Target, a LytTR family DNA-binding domain-containing protein from Lachnospiraceae: MEDILFIDSVDGKTFLYCSNEVYEYKDTLSSLEQMLLYTSFVRISKNCIMNLNELRSVRSYLNHRMEATMKNGEKLIVSRGYIDHLKKKLGE

Starting minibinder, 65 residues: QAWLAALSPARRRIVRRAERAGGLRSPNDPASQERMRELFVRIFPELPPEQFERNYRRLLRKLRQ

The site spanned the target's strands and a neighbouring helix. Binder helices 1 and 2 lay against target F6, F15 and Y17, near the acidic D8 and E74, and the following loop formed backbone hydrogen bonds with target V22. Helix 3 covered target L16, Y23, L32 and L36, while helix 4 reached target D27 and M35.

Every structure and binding outcome described here was computed rather than measured. Each design carried one or more swaps in the parent sequence, meaning the best binder up to that point.

After R25M, E46H and P48W, the binder showed a large loss in predicted affinity. In the parent, R25 formed a salt bridge with target E21, whereas E46 and P48 only grazed the surface around target Y38. The variant could not be placed reliably. Losing the charge pair may have mattered, but no swap was tested alone.

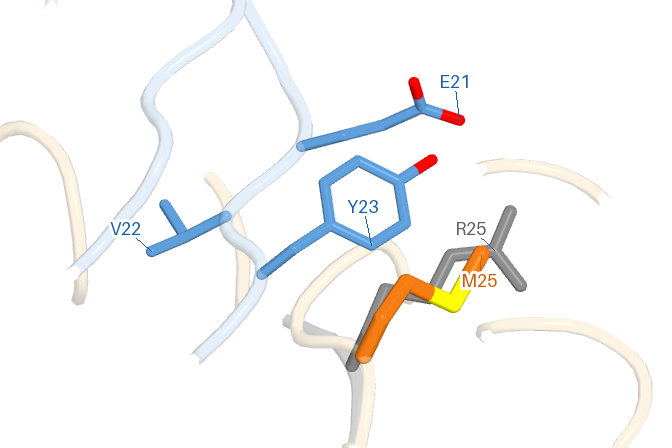
R25M beside target E21, V22 and Y23, with the old side chain gray, the new one orange and target residues blue. In every panel, a dashed line is a polar contact in that particular model; the description keeps to bonds found in a majority of the models.

When A2S, N28F and S32A were introduced, modelled binding weakened greatly. N28 had hydrogen-bonded to target K26, S32 had rested against target Y23, and A2 had no lasting contact. Phenylalanine lacks asparagine's hydrogen-bonding group, although no dependable complex emerged to test that explanation.

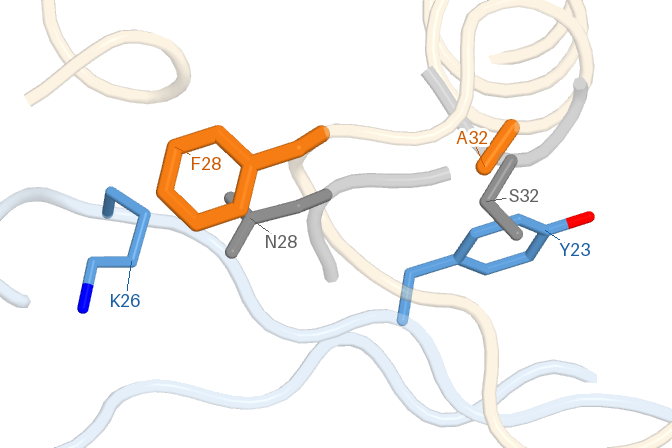
S32A and N28F with target Y23 and K26.

Relative to the parent sequence, V15A sharply weakened the predicted association. V15 had only brushed target Y17 and V22, yet without it the binding mode became uncertain. Such light contacts did not account for the size of the loss.

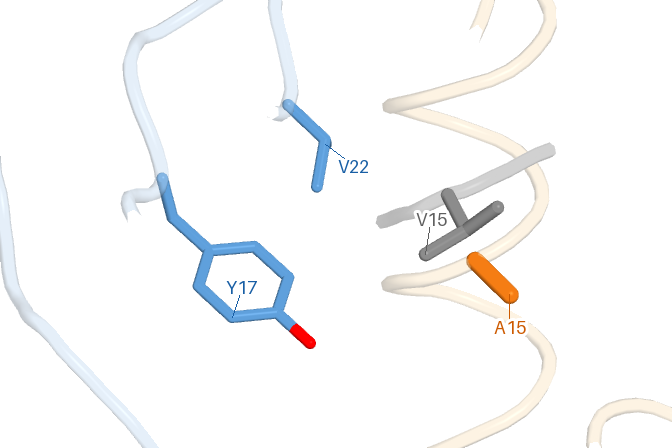
V15A, superimposed on the parent's pose, near target Y17 and V22.

For the R11K design, the computed result was a large loss in binding. R11 had lain against target F6 and Y17 and formed a salt bridge with target D8. Lysine kept the charge but gave no reliable pose, suggesting that arginine's reach or flat guanidinium group also mattered.

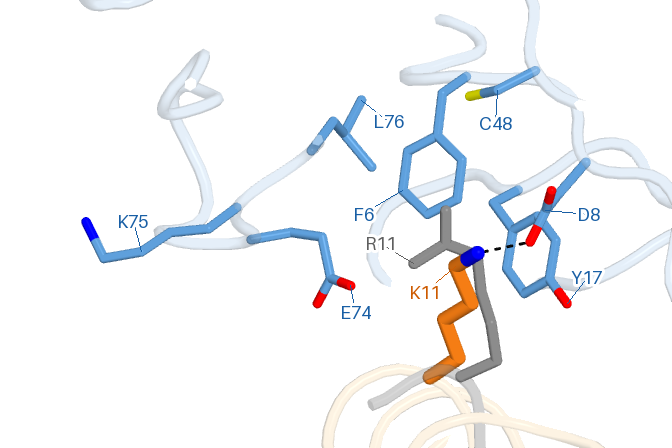
R11K among target F6, D8, Y17 and E74.

After I14A, predicted affinity fell far below the parent's. I14 had packed against target F6, Y17 and E74. A methyl group was probably too small to cover this partly aromatic patch, and the variant's placement was uncertain.

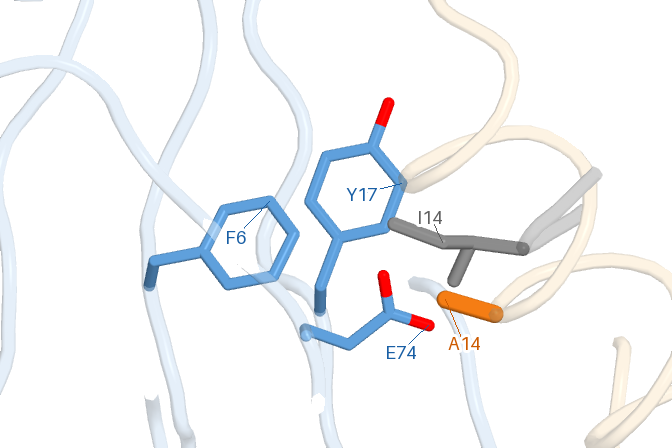
I14A facing target F6, Y17 and E74.

With N55S introduced, binding was predicted to weaken. N55, on helix 4, had touched target M35 and hydrogen-bonded to its backbone. The shorter serine may not have spanned that gap, though the model was too uncertain to tell.

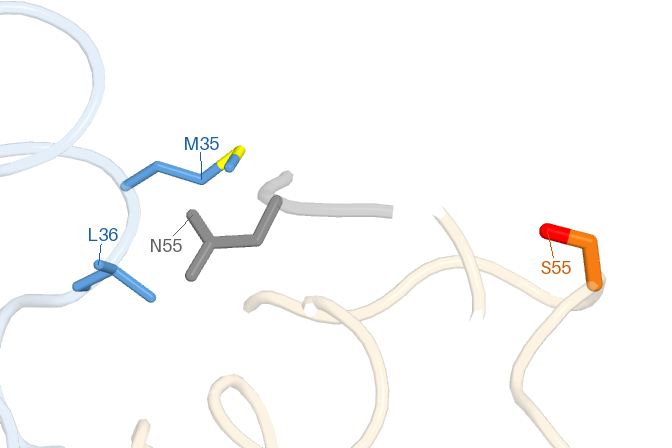
N55S, superimposed on the parent's pose, beside target M35 and L36.

Compared with the parent, R11Q, R42Q and N55Y greatly weakened the modelled association. They removed the charges that paired with target D8 and D3, along with the amide that bonded to target M35. No trustworthy pose resulted, and their effects could not be separated.

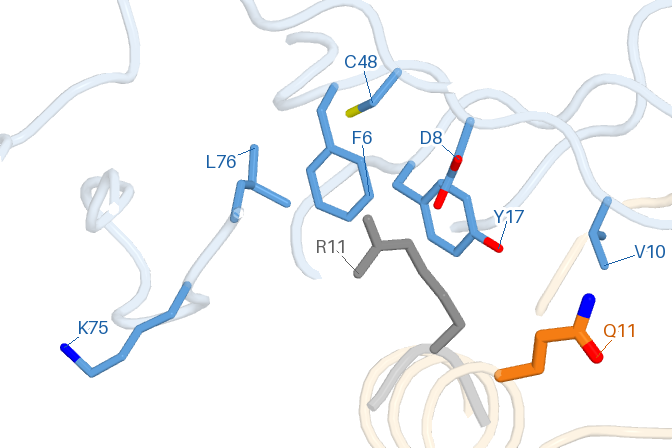
R11Q, superimposed on the parent's pose, near target F6, D8 and Y17.

The I14Y design gave a gain in predicted binding. Tyrosine kept the contacts with target F6, Y17 and E74, reached target V22, and hydrogen-bonded to target N72 and the backbone of target C18. Its ring and hydroxyl appeared to suit a nonpolar patch with a polar rim. Nearby, R11 replaced R13 as the salt-bridge partner of target E74. This design became the parent sequence.

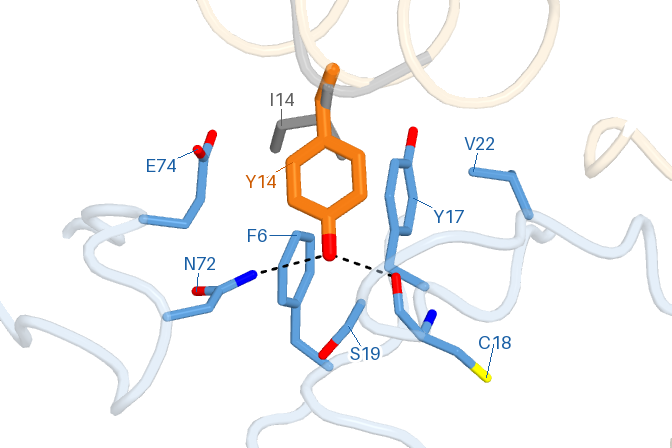
I14Y among target F6, Y17, C18, V22, N72 and E74.

After A2P, P45S and R58E, the binder showed a large gain in computed affinity. Position 2 still only skimmed target D11, and position 45 made no lasting contact. E58 packed against target M35 but sat near the like charge of target D27, while binder F40 and E46 lost some contacts. These changes did not explain the gain, and no single swap could be credited. All three joined I14Y in the parent sequence.

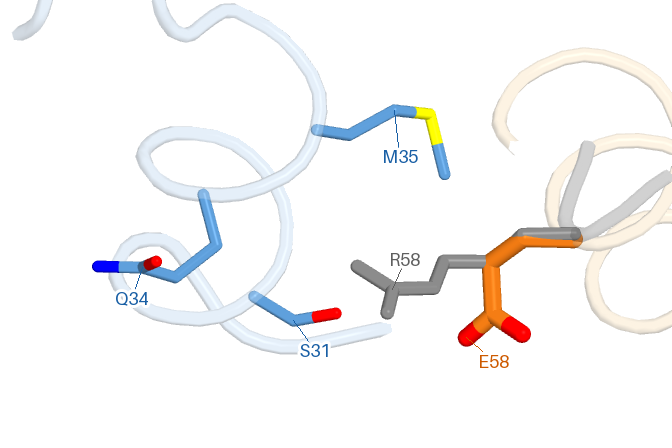
R58E beside target S31, Q34 and M35.

When R11A, A21L and E58L were introduced, predicted binding weakened severely. A11 touched target F15 but could not replace the salt bridges to target D8 and E74, a plausible source of the loss. Binder W3 also left target K13 and F15. L21 remained peripheral, and L58 kept the contact with target M35.

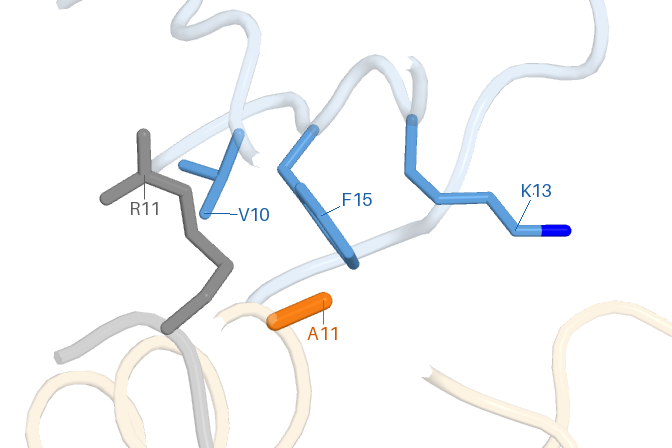
R11A with target V10, K13 and F15, the parent superimposed on the new pose.

Relative to the parent, W3F, V15A and N55E left the modelled association much weaker. On helix 1, F3 kept target F15 but exchanged target K13 for V22. A15 no longer packed against target Y17, and E55 lost the hydrogen bond to target M35, as expected of a side chain that normally cannot donate one. Any of these could have contributed.

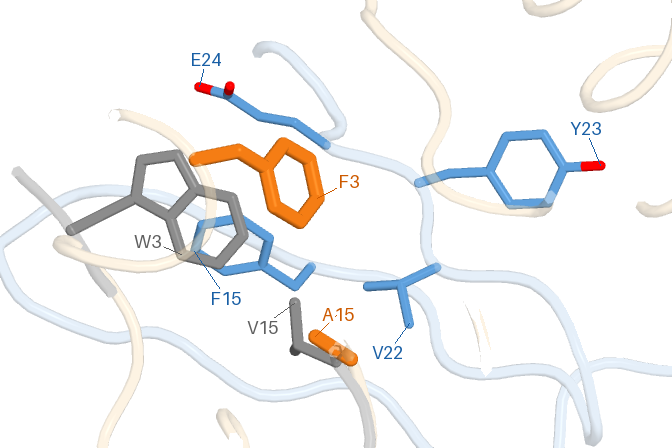
W3F and V15A with target F15 and V22, the parent superimposed on the new pose.

For R11N, N55R and K62Q together, the result was a large predicted loss. N11 made no sustained contact, and Q62 offered target D27 a hydrogen bond in place of a salt bridge. R55 bonded to the backbone of target M35 and L37, which apparently did not offset the missing charge pairs.

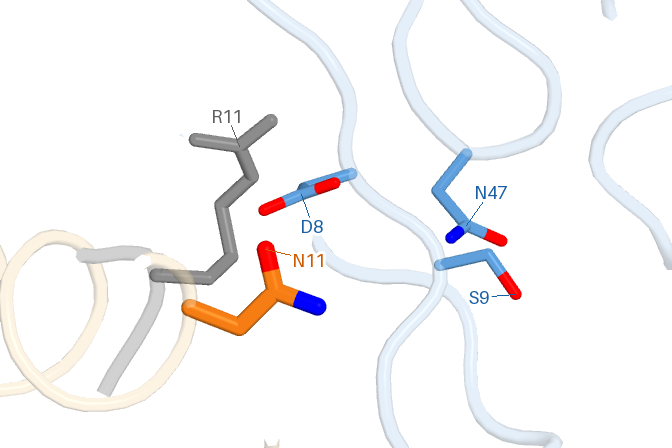
R11N with target D8, S9 and N47, the parent superimposed on the new pose.

After A18R, N55Q and L59A, computed affinity dropped steeply. R18 spread across target S19 to V22, Q55 kept the hydrogen bond to target M35, and A59 traded packing against target Y25 for a backbone hydrogen bond. Meanwhile, binder Y14 lost its bond to target N72, and binder F40 lost target L16 and L36. The new contacts may have come at the expense of better ones.

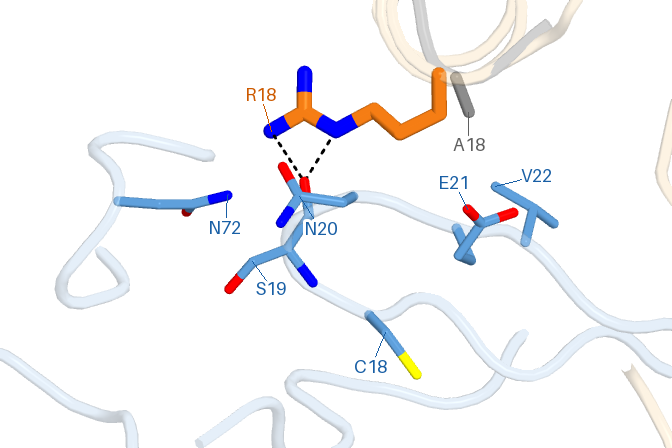
A18R along target S19, N20, E21 and V22.

With P2Y, A10N and R11W introduced, binding was predicted to be far weaker. The binder shifted, and W11 met target V10 and D11 instead of bridging target D8 and E74. Binder R17 took over the pairing with target D8, but binder W3 and L7 lost their earlier partners. Y2 and N10 made little or no contact. The bulky, neutral indole may have fitted arginine's site poorly.

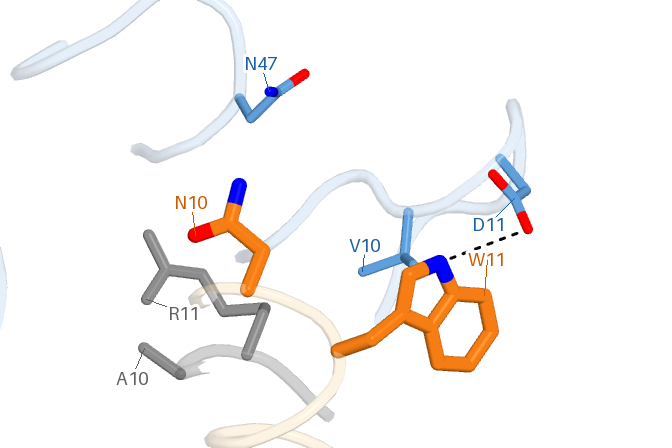
R11W and A10N with target V10, D11 and N47, the parent superimposed on the new pose.

Against the parent sequence, F40R greatly weakened the computed association. F40, on helix 3, had nestled among target I4, L16, Y25, L32 and L36. Burying a charge in this hydrophobic cluster was probably costly, and no credible bound arrangement was found.

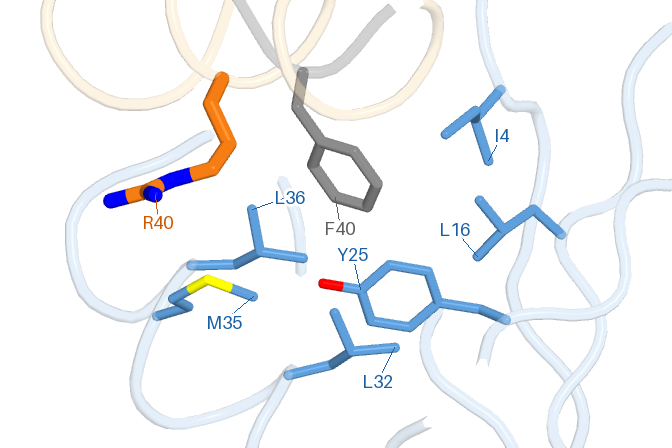
F40R among target I4, L16, Y25, L32, M35 and L36.

The A10I, R35N and F40M design gave a large loss in modelled binding. N35 stayed against target Y23 but lacked the salt bridge to target E21, and I10 had no stable partner. M40 only grazed the hydrophobic cluster, hinting that a flexible chain filled it less well than a ring, although this swap was not isolated.

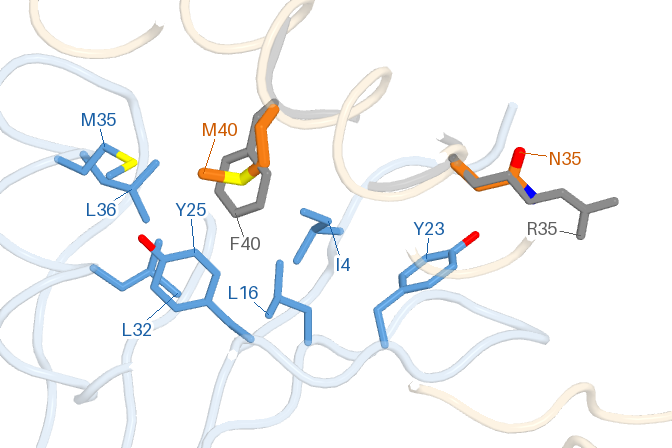
F40M and R35N with target L16, Y23, Y25, L32 and L36.

After the reversion Y14I, the binder showed much lower predicted affinity. Isoleucine still touched target Y17 and E74 but lost the packing against target F6, C18 and V22, as well as the hydrogen bonds. This single swap supported a preference for tyrosine in the newer parent too.

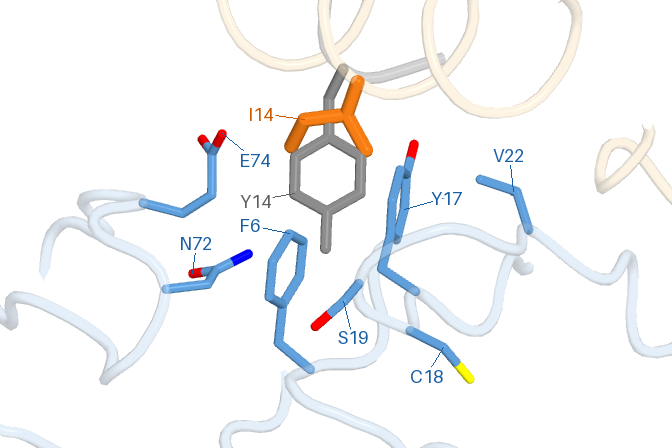
Y14I among target F6, Y17, C18, V22, N72 and E74.

When Y14S, R35K and N55Q were introduced, modelled binding weakened sharply. S14 scarcely reached the target, suggesting that a hydroxyl was of little use without the ring to position it. K35 lost the salt bridge to target E21 despite its charge, whereas Q55 preserved the contacts with target M35.

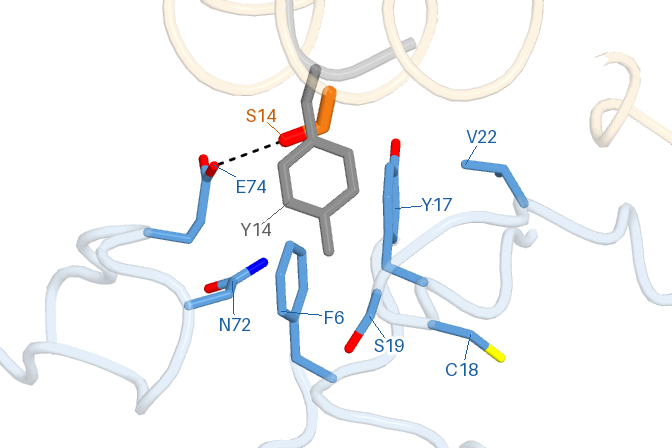
Y14S facing target Y17, V22 and E74.

Relative to the parent, A10V greatly weakened the predicted association. Both residues made only glancing contact with target E74, so the interface offered no explanation. Valine's lower helix propensity may have unsettled helix 2 next to binder R11.

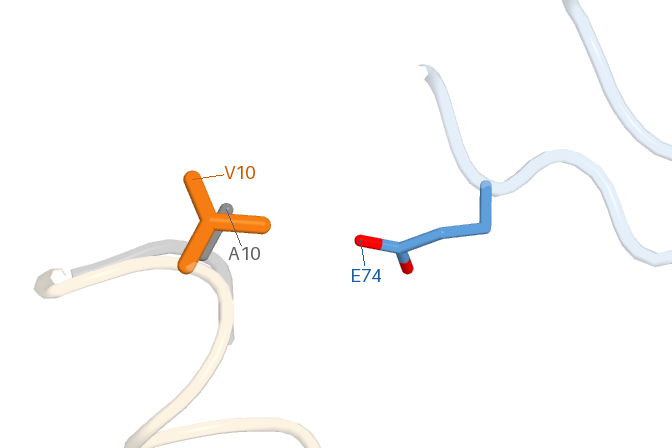
A10V near target E74.

The best design carried A2P, I14Y, P45S and R58E. It had a confidently modelled interface and was predicted to bind far better than the starting minibinder.

Its sequence: QPWLAALSPARRRYVRRAERAGGLRSPNDPASQERMRELFVRIFSELPPEQFERNYRELLRKLRQ

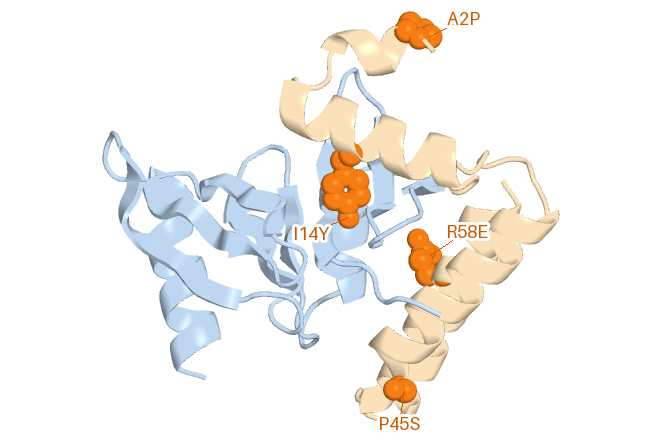
The whole final complex, with the target pale blue, the binder pale orange and side chains that differ from the start as orange spheres.

Overall, the predictions favored a binder with arginine at position 11 to pair with target D8 and E74, and tyrosine at 14 to cover target F6 and Y17 while hydrogen-bonding to target C18 and N72. They also favored phenylalanine at 40 for the hydrophobic cluster and asparagine at 55 for the backbone of target M35. Binder R35, R42 and K62 complemented target E21, D3 and D27, respectively, and binder W3 covered target K13 and F15, but these positions were changed only alongside others. P2, S45 and E58 were likewise supported only as a group. The predictions argued against replacing R11, even with lysine, against shrinking positions 14, 15 or 55, and against placing arginine at 40 or valine at 10.